# Mutating a minibinder against Activator of Hsp90 ATPase-like protein

The target is Activator of Hsp90 ATPase-like protein.

Target sequence: MKAEIINQPYSGEYEERIYDLESVWNSQSWTWIMFTDDYGIEKVGQFRGFPKDVKISKQKNEIVVLTSDCAFHLDATELNIIEAEKQVDYGNLEVTPTGTFIFSEYSDIYKMEKSLSNMQKIESPFKMDFIEFKCWNGNILEFECDEIRDYEKREKMELNVENWTIKPNKNAPQQRI

Starting binder sequence: MVKLEDMTQNEKDELAFRIRSAVEHLAKSRAAGDTPEELIYIADRHVKELEDFLEKVEERAERER

The two are predicted to dock like this:
């Protein structure tokens, strides 16, 4: 299974399904996701809200679609909504090598236990702000944030998903803003 | 200066989202008891990000004129 954000397709180009939920914002924008199964079959989902991200957990056979308005939690086989959150302030979405979904808001990082209603905040060594996920290095999610008590520093950070610890990347160059 | 009529629908939606995000971020920070200095910093960062976004919109609009 592969999922990617695409531009709106031409009418009739793909099998399309509408995932429209009434949200607090009820945006006039849409997110178009192309889902490709392991046999190359392509289907398009139309989701309410401005596009942000989509991630697949192969281990859980689950998909999360994140838009400005909602987080949609889908099964990866039938592409059915398991659940959705209709008001979200998540800025980043990732999936760990073991298939756990990770979200951030501006100041906090959460792991999804079993559902969108059961998030666990990951403890941080200092108060973070303006969190931005960057890339994976094995079981380490590299991210950046501002340190609130020293706003002149944007910190390079690591989240180790083997033990769920956050620490600064001691060897990364420090960036000023 | 970019006029609203020169913005694409995607640009308008992104602007609305950025404004909403700034308001929600400040509200959350205020509710958490962050200091006035912390709130001013958050506001300044969002203003800078909005200015950068609008500059990109202007560059796109100029290119297409």
């Amino acid at each position: 299974m592969k999922a990617e954000i695409i531009n709106q397709p031409y009418s009739g180009e793909y099998e399309e399904r509408i995932y429209d939920l009434e949200s607090v914002w009820n945006s006039q924008s849409w997110t178009w996701i192309m889902f490709t199964d392991d046999y190359g079959i392509e289907k398009v989902g139309q989701f309410r809200g401005f596009p942000k991200d989509v991630k697949i957990s192969k281990q859980k056979n689950e998909i999360v679609v994140l838009t400005s308005d909602c987080a949609f939690h889908l099964d990866a086989t039938e592409l059915n909504i398991i659940e959705a959150e209709k008001q979200v302030d998540y800025g980043n979405l990732e999936v760990t090598p073991t298939g756990t979904f990770i979200f951030s808001e501006y100041s906090d990082i959460y792991k999804m236990e079993k559902s969108l209603s059961n998030m666990q905040k990951i403890e941080s060594p200092f108060k973070m702000d303006f969190i931005e996920f960057k890339c994976w290095n094995g079981n380490i999610l590299e991210f950046e944030c501002d340190e609130i008590r020293d706003y002149e520093k944007r910190e390079k950070m690591e989240l180790n998903v083997e033990n769920w610890t956050i620490k600064p990347n001691k060897n990364a160059p420090q960036q000023r803003i | 200066m970019v006029k609203l009529e020169d913005m694409t629908q995607n640009e308008k939606d992104e602007l609305a989202f950025r404004i909403r995000s700034a308001v929600e971020h400040l509200a959350k920070s205020r509710a958490a008891g962050d200091t006035p200095e912390e709130l001013i910093y958050i506001a300044d960062r969002h203003v800078k990000e909005l200015e950068d976004f609008l500059e990109k919109v202007e560059e796109r609009a100029e290119r297409e004129r």

All structures and binding effects here are computed predictions that only experiments could confirm.

## Trial 1

The binder mutations E24→T and Y41→H leave predicted affinity about level. In helix 2, histidine keeps the tyrosine's hydrogen bond to target D146 and its packing on Y151, but loses contact with target F130 and a bond to the Y151 backbone. In helix 1, T24 gains packing on target Y106, which may compensate. The starting design remains the incumbent, the best so far and the basis for the next trial.

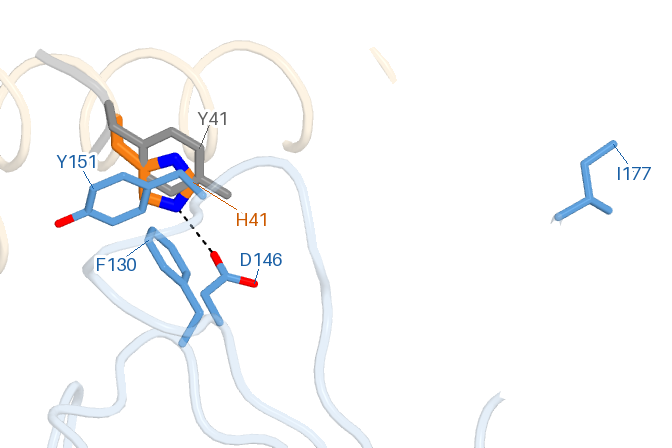
Y41→H, with the old side chain gray, the new one orange, and target F130, D146 and Y151 blue. The close-ups each come from a single predicted structure, whose polar contacts are dashed; a bond that most other predictions lack is treated as absent in the text.

## Trial 2

With R20→F and H25→Y, both in helix 1, predicted affinity falls. F20 still rests on target W25 but cannot make arginine's hydrogen bond to the target S68 backbone. Y25 keeps histidine's partners and adds a bond to target S107, yet binder S21 and D34 lose contacts. A local gain need not improve the whole interface, and both mutations are dropped.

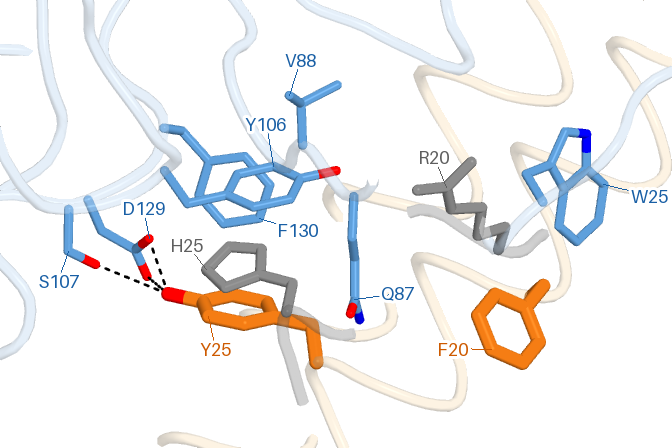
H25→Y and R20→F near target W25, Y106, S107 and D129.

## Trial 3

The variant carrying F17→W, H25→M and R45→W is predicted to bind far more weakly. In the incumbent, F17 lies against target S68, H25 hydrogen-bonds to target D129, and R45 forms a salt bridge with target D146. Two bulky tryptophans may be hard to accommodate, but the variant cannot be placed reliably on the target, so the cause is unknown.

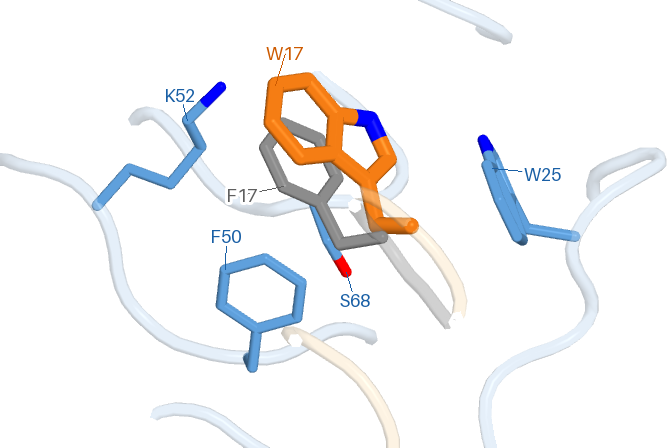
F17→W with target W25, F50, K52 and S68.

## Trial 4

N10→Y, D13→Y and R45→E together lower predicted affinity. The helix 1 tyrosines both find partners, Y10 at target W30 and F50, and Y13 at target Q28 and S29. E45, however, loses the salt bridge to target D146. Putting an acid where that aspartate had a positive partner is a plausible cause, although it is not tested alone.

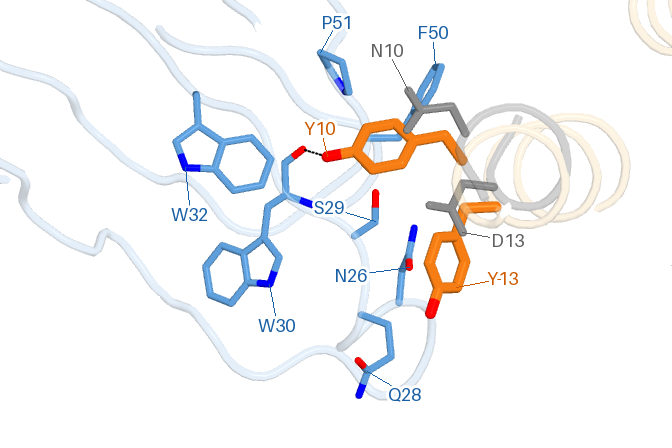
D13→Y and N10→Y near target Q28, S29, W30 and F50.

## Trial 5

With D34→Y, I42→V and R45→K, predicted affinity rises. In the binder's loop, Y34 trades a salt bridge with target K127 for packing on target K127 and I148 and hydrogen bonds to target S107 and D129. V42 and K45 still touch target F130, and K45 preserves the bridge to target D146. Binder K28 also gains a bridge to target D89.

Tyrosine's combination of ring and hydroxyl may explain the gain, but the credit cannot be divided. All three mutations enter the incumbent.

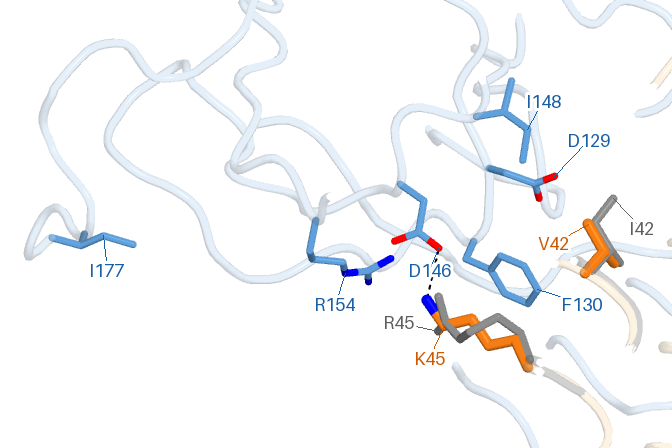
R45→K and I42→V near target F130, D146, I148 and R154.

## Trial 6

After H25→S and H46→M, the binder is predicted to bind more weakly. M46 packs against target Y106 and F130 as histidine does. The short S25 retains target Y106 but loses F130 and the hydrogen bond to D129, suggesting that position 25 needs more reach.

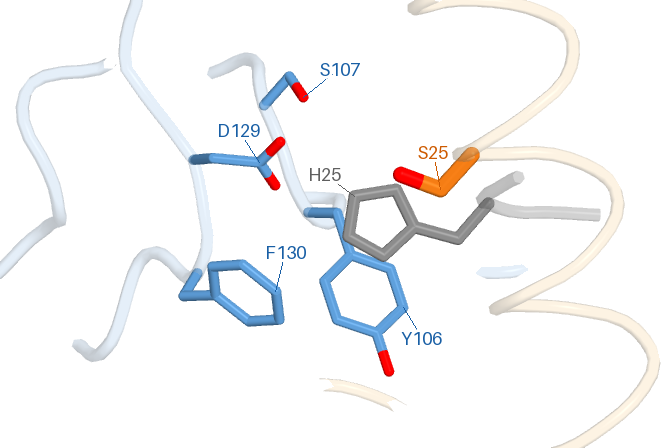
H25→S beside target Y106, D129 and F130.

## Trial 7

D13→F and E38→F make predicted affinity fall sharply. F13 touches target Q28 and S29 but cannot reproduce aspartate's hydrogen bonds to S29. In helix 2, F38 keeps target I148 and adds Y151, while binder Y34 loses its packing on target K127. The added rings apparently fail to repay what they disturb.

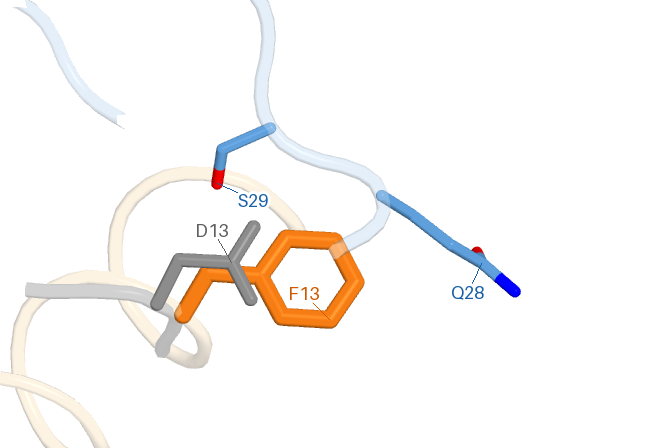
D13→F beside target Q28 and S29.

## Trial 8

Q9→N and H46→V have little effect on predicted affinity. The shorter N9 lets go of target Q28, and V46 keeps target F130 but loses Y106. Binder S21 and K28 pick up contacts with that tyrosine, perhaps offsetting the loss. The incumbent stands.

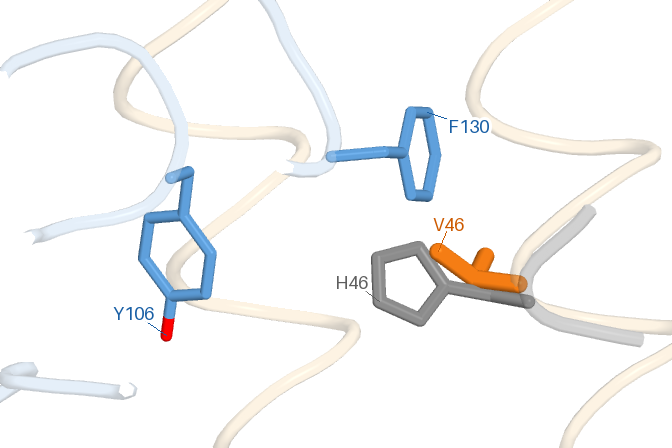
H46→V beside target Y106 and F130.

## Trial 9

With F17→R, H25→F and K45→W, the design is predicted to bind much more weakly. R17 brings positive charge close to target K52, F25 cannot hydrogen-bond to target D129, and W45 gives up the salt bridge to target D146. The binder also shifts, losing hydrogen bonds to target S29 and S68. Each mutation plausibly suits its charged neighbor less well.

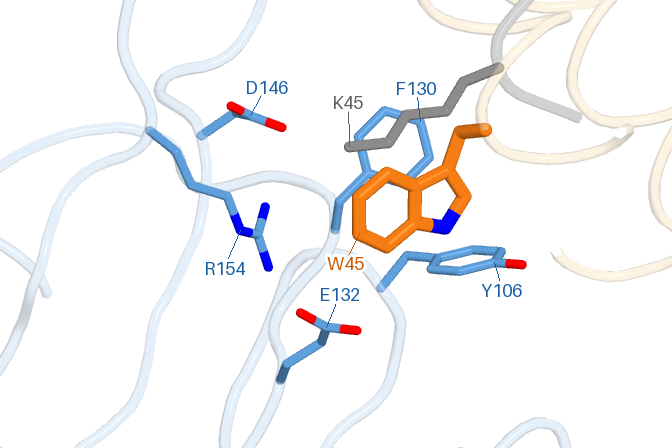
K45→W among target F130, E132, D146 and R154.

## Trial 10

D13→I, E14→I and E37→D leave predicted affinity essentially unchanged, and none is kept. I13 exchanges hydrogen bonds to target S29 for packing on target Q28 and F50. I14 maintains contact with that phenylalanine, D37 stays peripheral, and binder R20 gains a salt bridge to target D69. The bonds made by D13 thus appear replaceable in some settings.

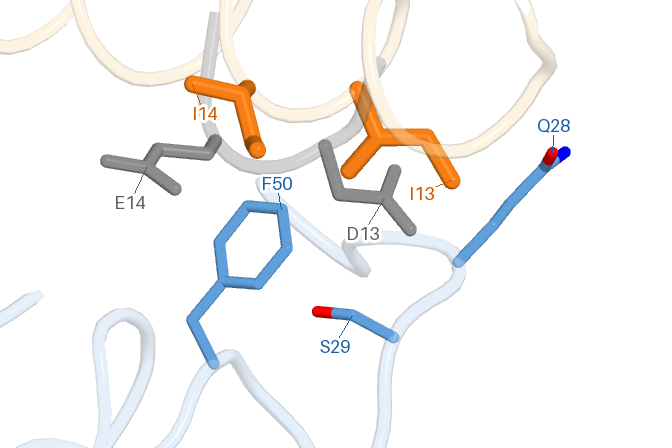
D13→I and E14→I near target Q28, S29 and F50.

## Trial 11

Under E14→L, E24→S and E49→R, predicted affinity holds steady. L14 still meets target F50, and R49 settles against target F130. S24 replaces a like-charge approach to target D89 with a hydrogen bond. These contacts look favorable and do not explain the lack of gain; the incumbent is retained.

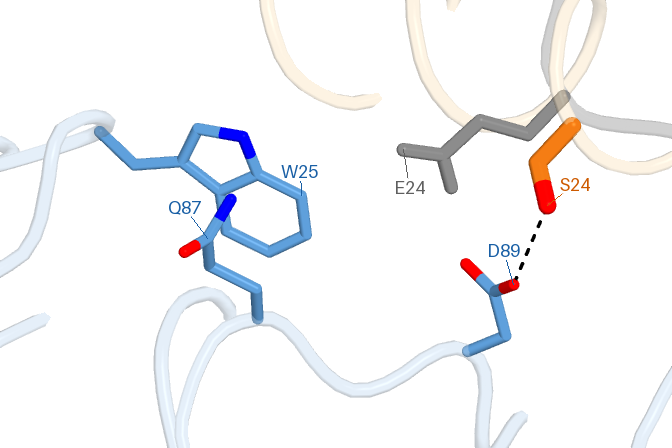
E24→S near target W25, Q87 and D89.

## Trial 12

The combination E14→T, E24→Y and H46→M is predicted to bind about as tightly as the incumbent, which stays. T14 only grazes target F50, Y24 lies against target D89, and M46 preserves packing on target Y106 and F130. Tolerance of M46 here points toward H25→S as the likelier liability in trial 6.

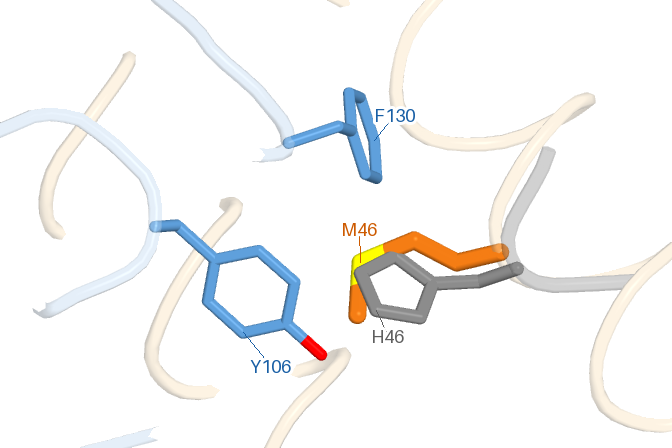
H46→M beside target Y106 and F130.

## Trial 13

With N10→Q and F17→H in helix 1, the binder is predicted to bind more tightly. Q10 gives up a hydrogen bond to target S29 and packs against target F50. H17 keeps target S68, adds F50, and hydrogen-bonds to target K52, which phenylalanine merely touches. A small polar ring may suit this partly polar patch, though neither mutation is isolated. Both join the incumbent, despite the loss of polar contacts from binder R20 and K28.

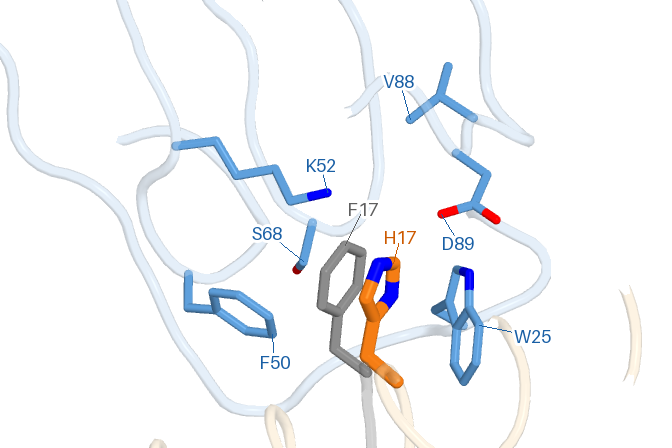
F17→H among target F50, K52 and S68.

## Trial 14

E37→F, H46→S and E49→K, all in helix 2, scarcely move predicted affinity and are not adopted. F37 finds no lasting partner. S46 largely withdraws from target Y106 and F130, while binder K28 and K49, respectively, take up packing on those rings and may cover for it.

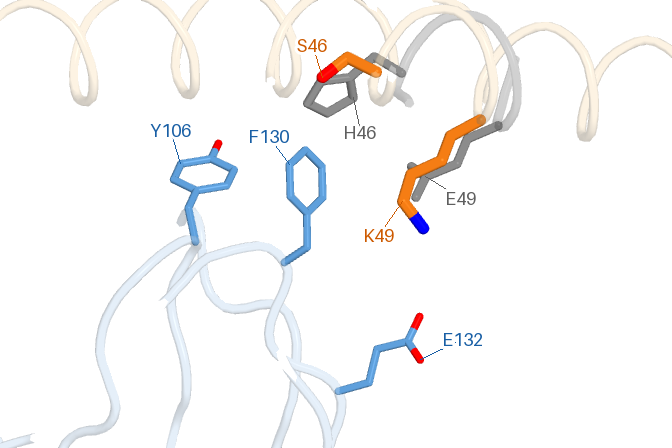
H46→S and E49→K near target Y106, F130 and E132.

## Trial 15

When R20→F, H25→N and E49→V are combined, predicted affinity falls. F20 stays on target W25, and V49 gives up only a marginal contact. N25 retains target Y106 and the bond to D129 but loses target F130. Hydrogen bonding alone may be insufficient at position 25, although the removal of R20 could also contribute.

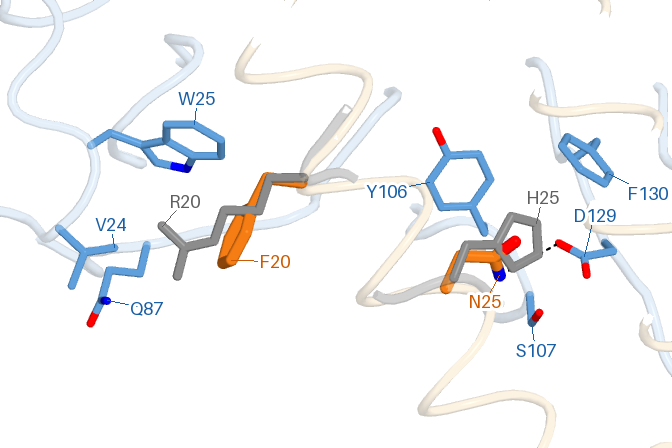
H25→N and R20→F near target W25, Y106, D129 and F130.

## Trial 16

D13→K, K28→R and E38→Q produce a large fall in predicted affinity. K13 touches target F50 but forfeits aspartate's hydrogen bonds to target Q28 and S29. Q38 remains on target I148, and R28 forms salt bridges with target D89 and E105. Those bridges do not rescue the design, perhaps because a long, positive side chain is a poor substitute for the short hydrogen-bond acceptor at position 13.

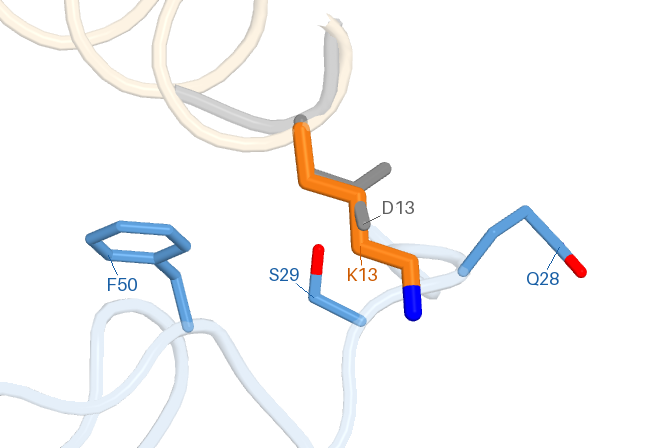
D13→K near target Q28, S29 and F50, with the old binder superimposed on the new pose.

## Trial 17

The variant with Y34→F, E38→D and Y41→V is predicted to bind more weakly. F34 keeps target I148 but, lacking a hydroxyl, loses the bond to target D129. V41 likewise keeps target Y151 but loses the bond to D146, and D38 moves from target I148 to Y151. The missing bonds to the two target aspartates are a likely cost.

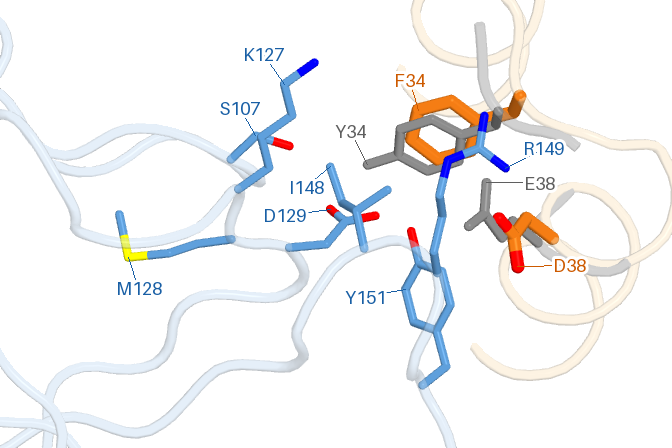
Y34→F and E38→D near target D129, I148 and Y151.

## The final design

The best design is the incumbent from trial 13. It carries N10→Q, F17→H, D34→Y, I42→V and R45→K, has a confidently modelled interface, and is predicted to bind far more tightly than the starting binder.

Final sequence: MVKLEDMTQQEKDELAHRIRSAVEHLAKSRAAGYTPEELIYVADKHVKELEDFLEKVEERAERER

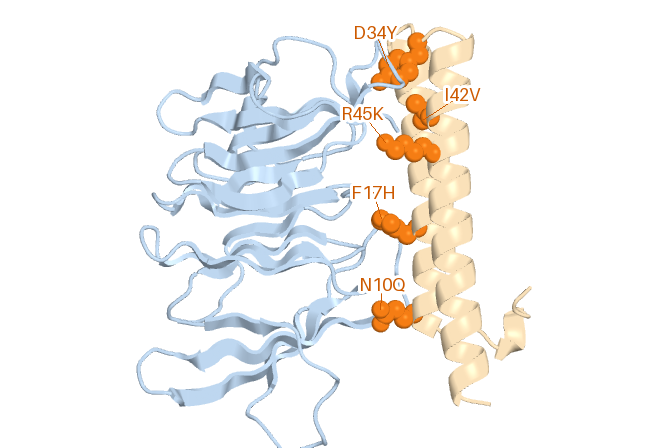
The final complex, with the target pale blue, the binder pale orange, and side chains that differ from the start as orange spheres.

## What the target wants from a binder

The predictions favor side chains that combine packing with a polar bond, though every preference is inferred from grouped mutations. Around target Y106, D129 and F130, they favor histidine at binder position 25, where every replacement accompanies a fall in predicted affinity. They also favor tyrosine at 34, spanning target D129 and I148. Target D146 is best served by a hydrogen-bonding ring at 41 and a positive residue at 45, with an aliphatic side chain at 42 against target F130.

Earlier in helix 1, the favored set is Q10 against target F50, H17 bonded to target K52, R20 on target W25, and D13 bonded to target S29, although isoleucine at 13 is tolerated in one combination. Binder positions 14, 24, 37, 46 and 49 accept varied side chains.

The predictions argue against aromatic residues or lysine at 13, tryptophan or arginine at 17, and tryptophan or glutamate at 45. Replacements of binder R20 and E38 also appear only in variants predicted to bind more weakly.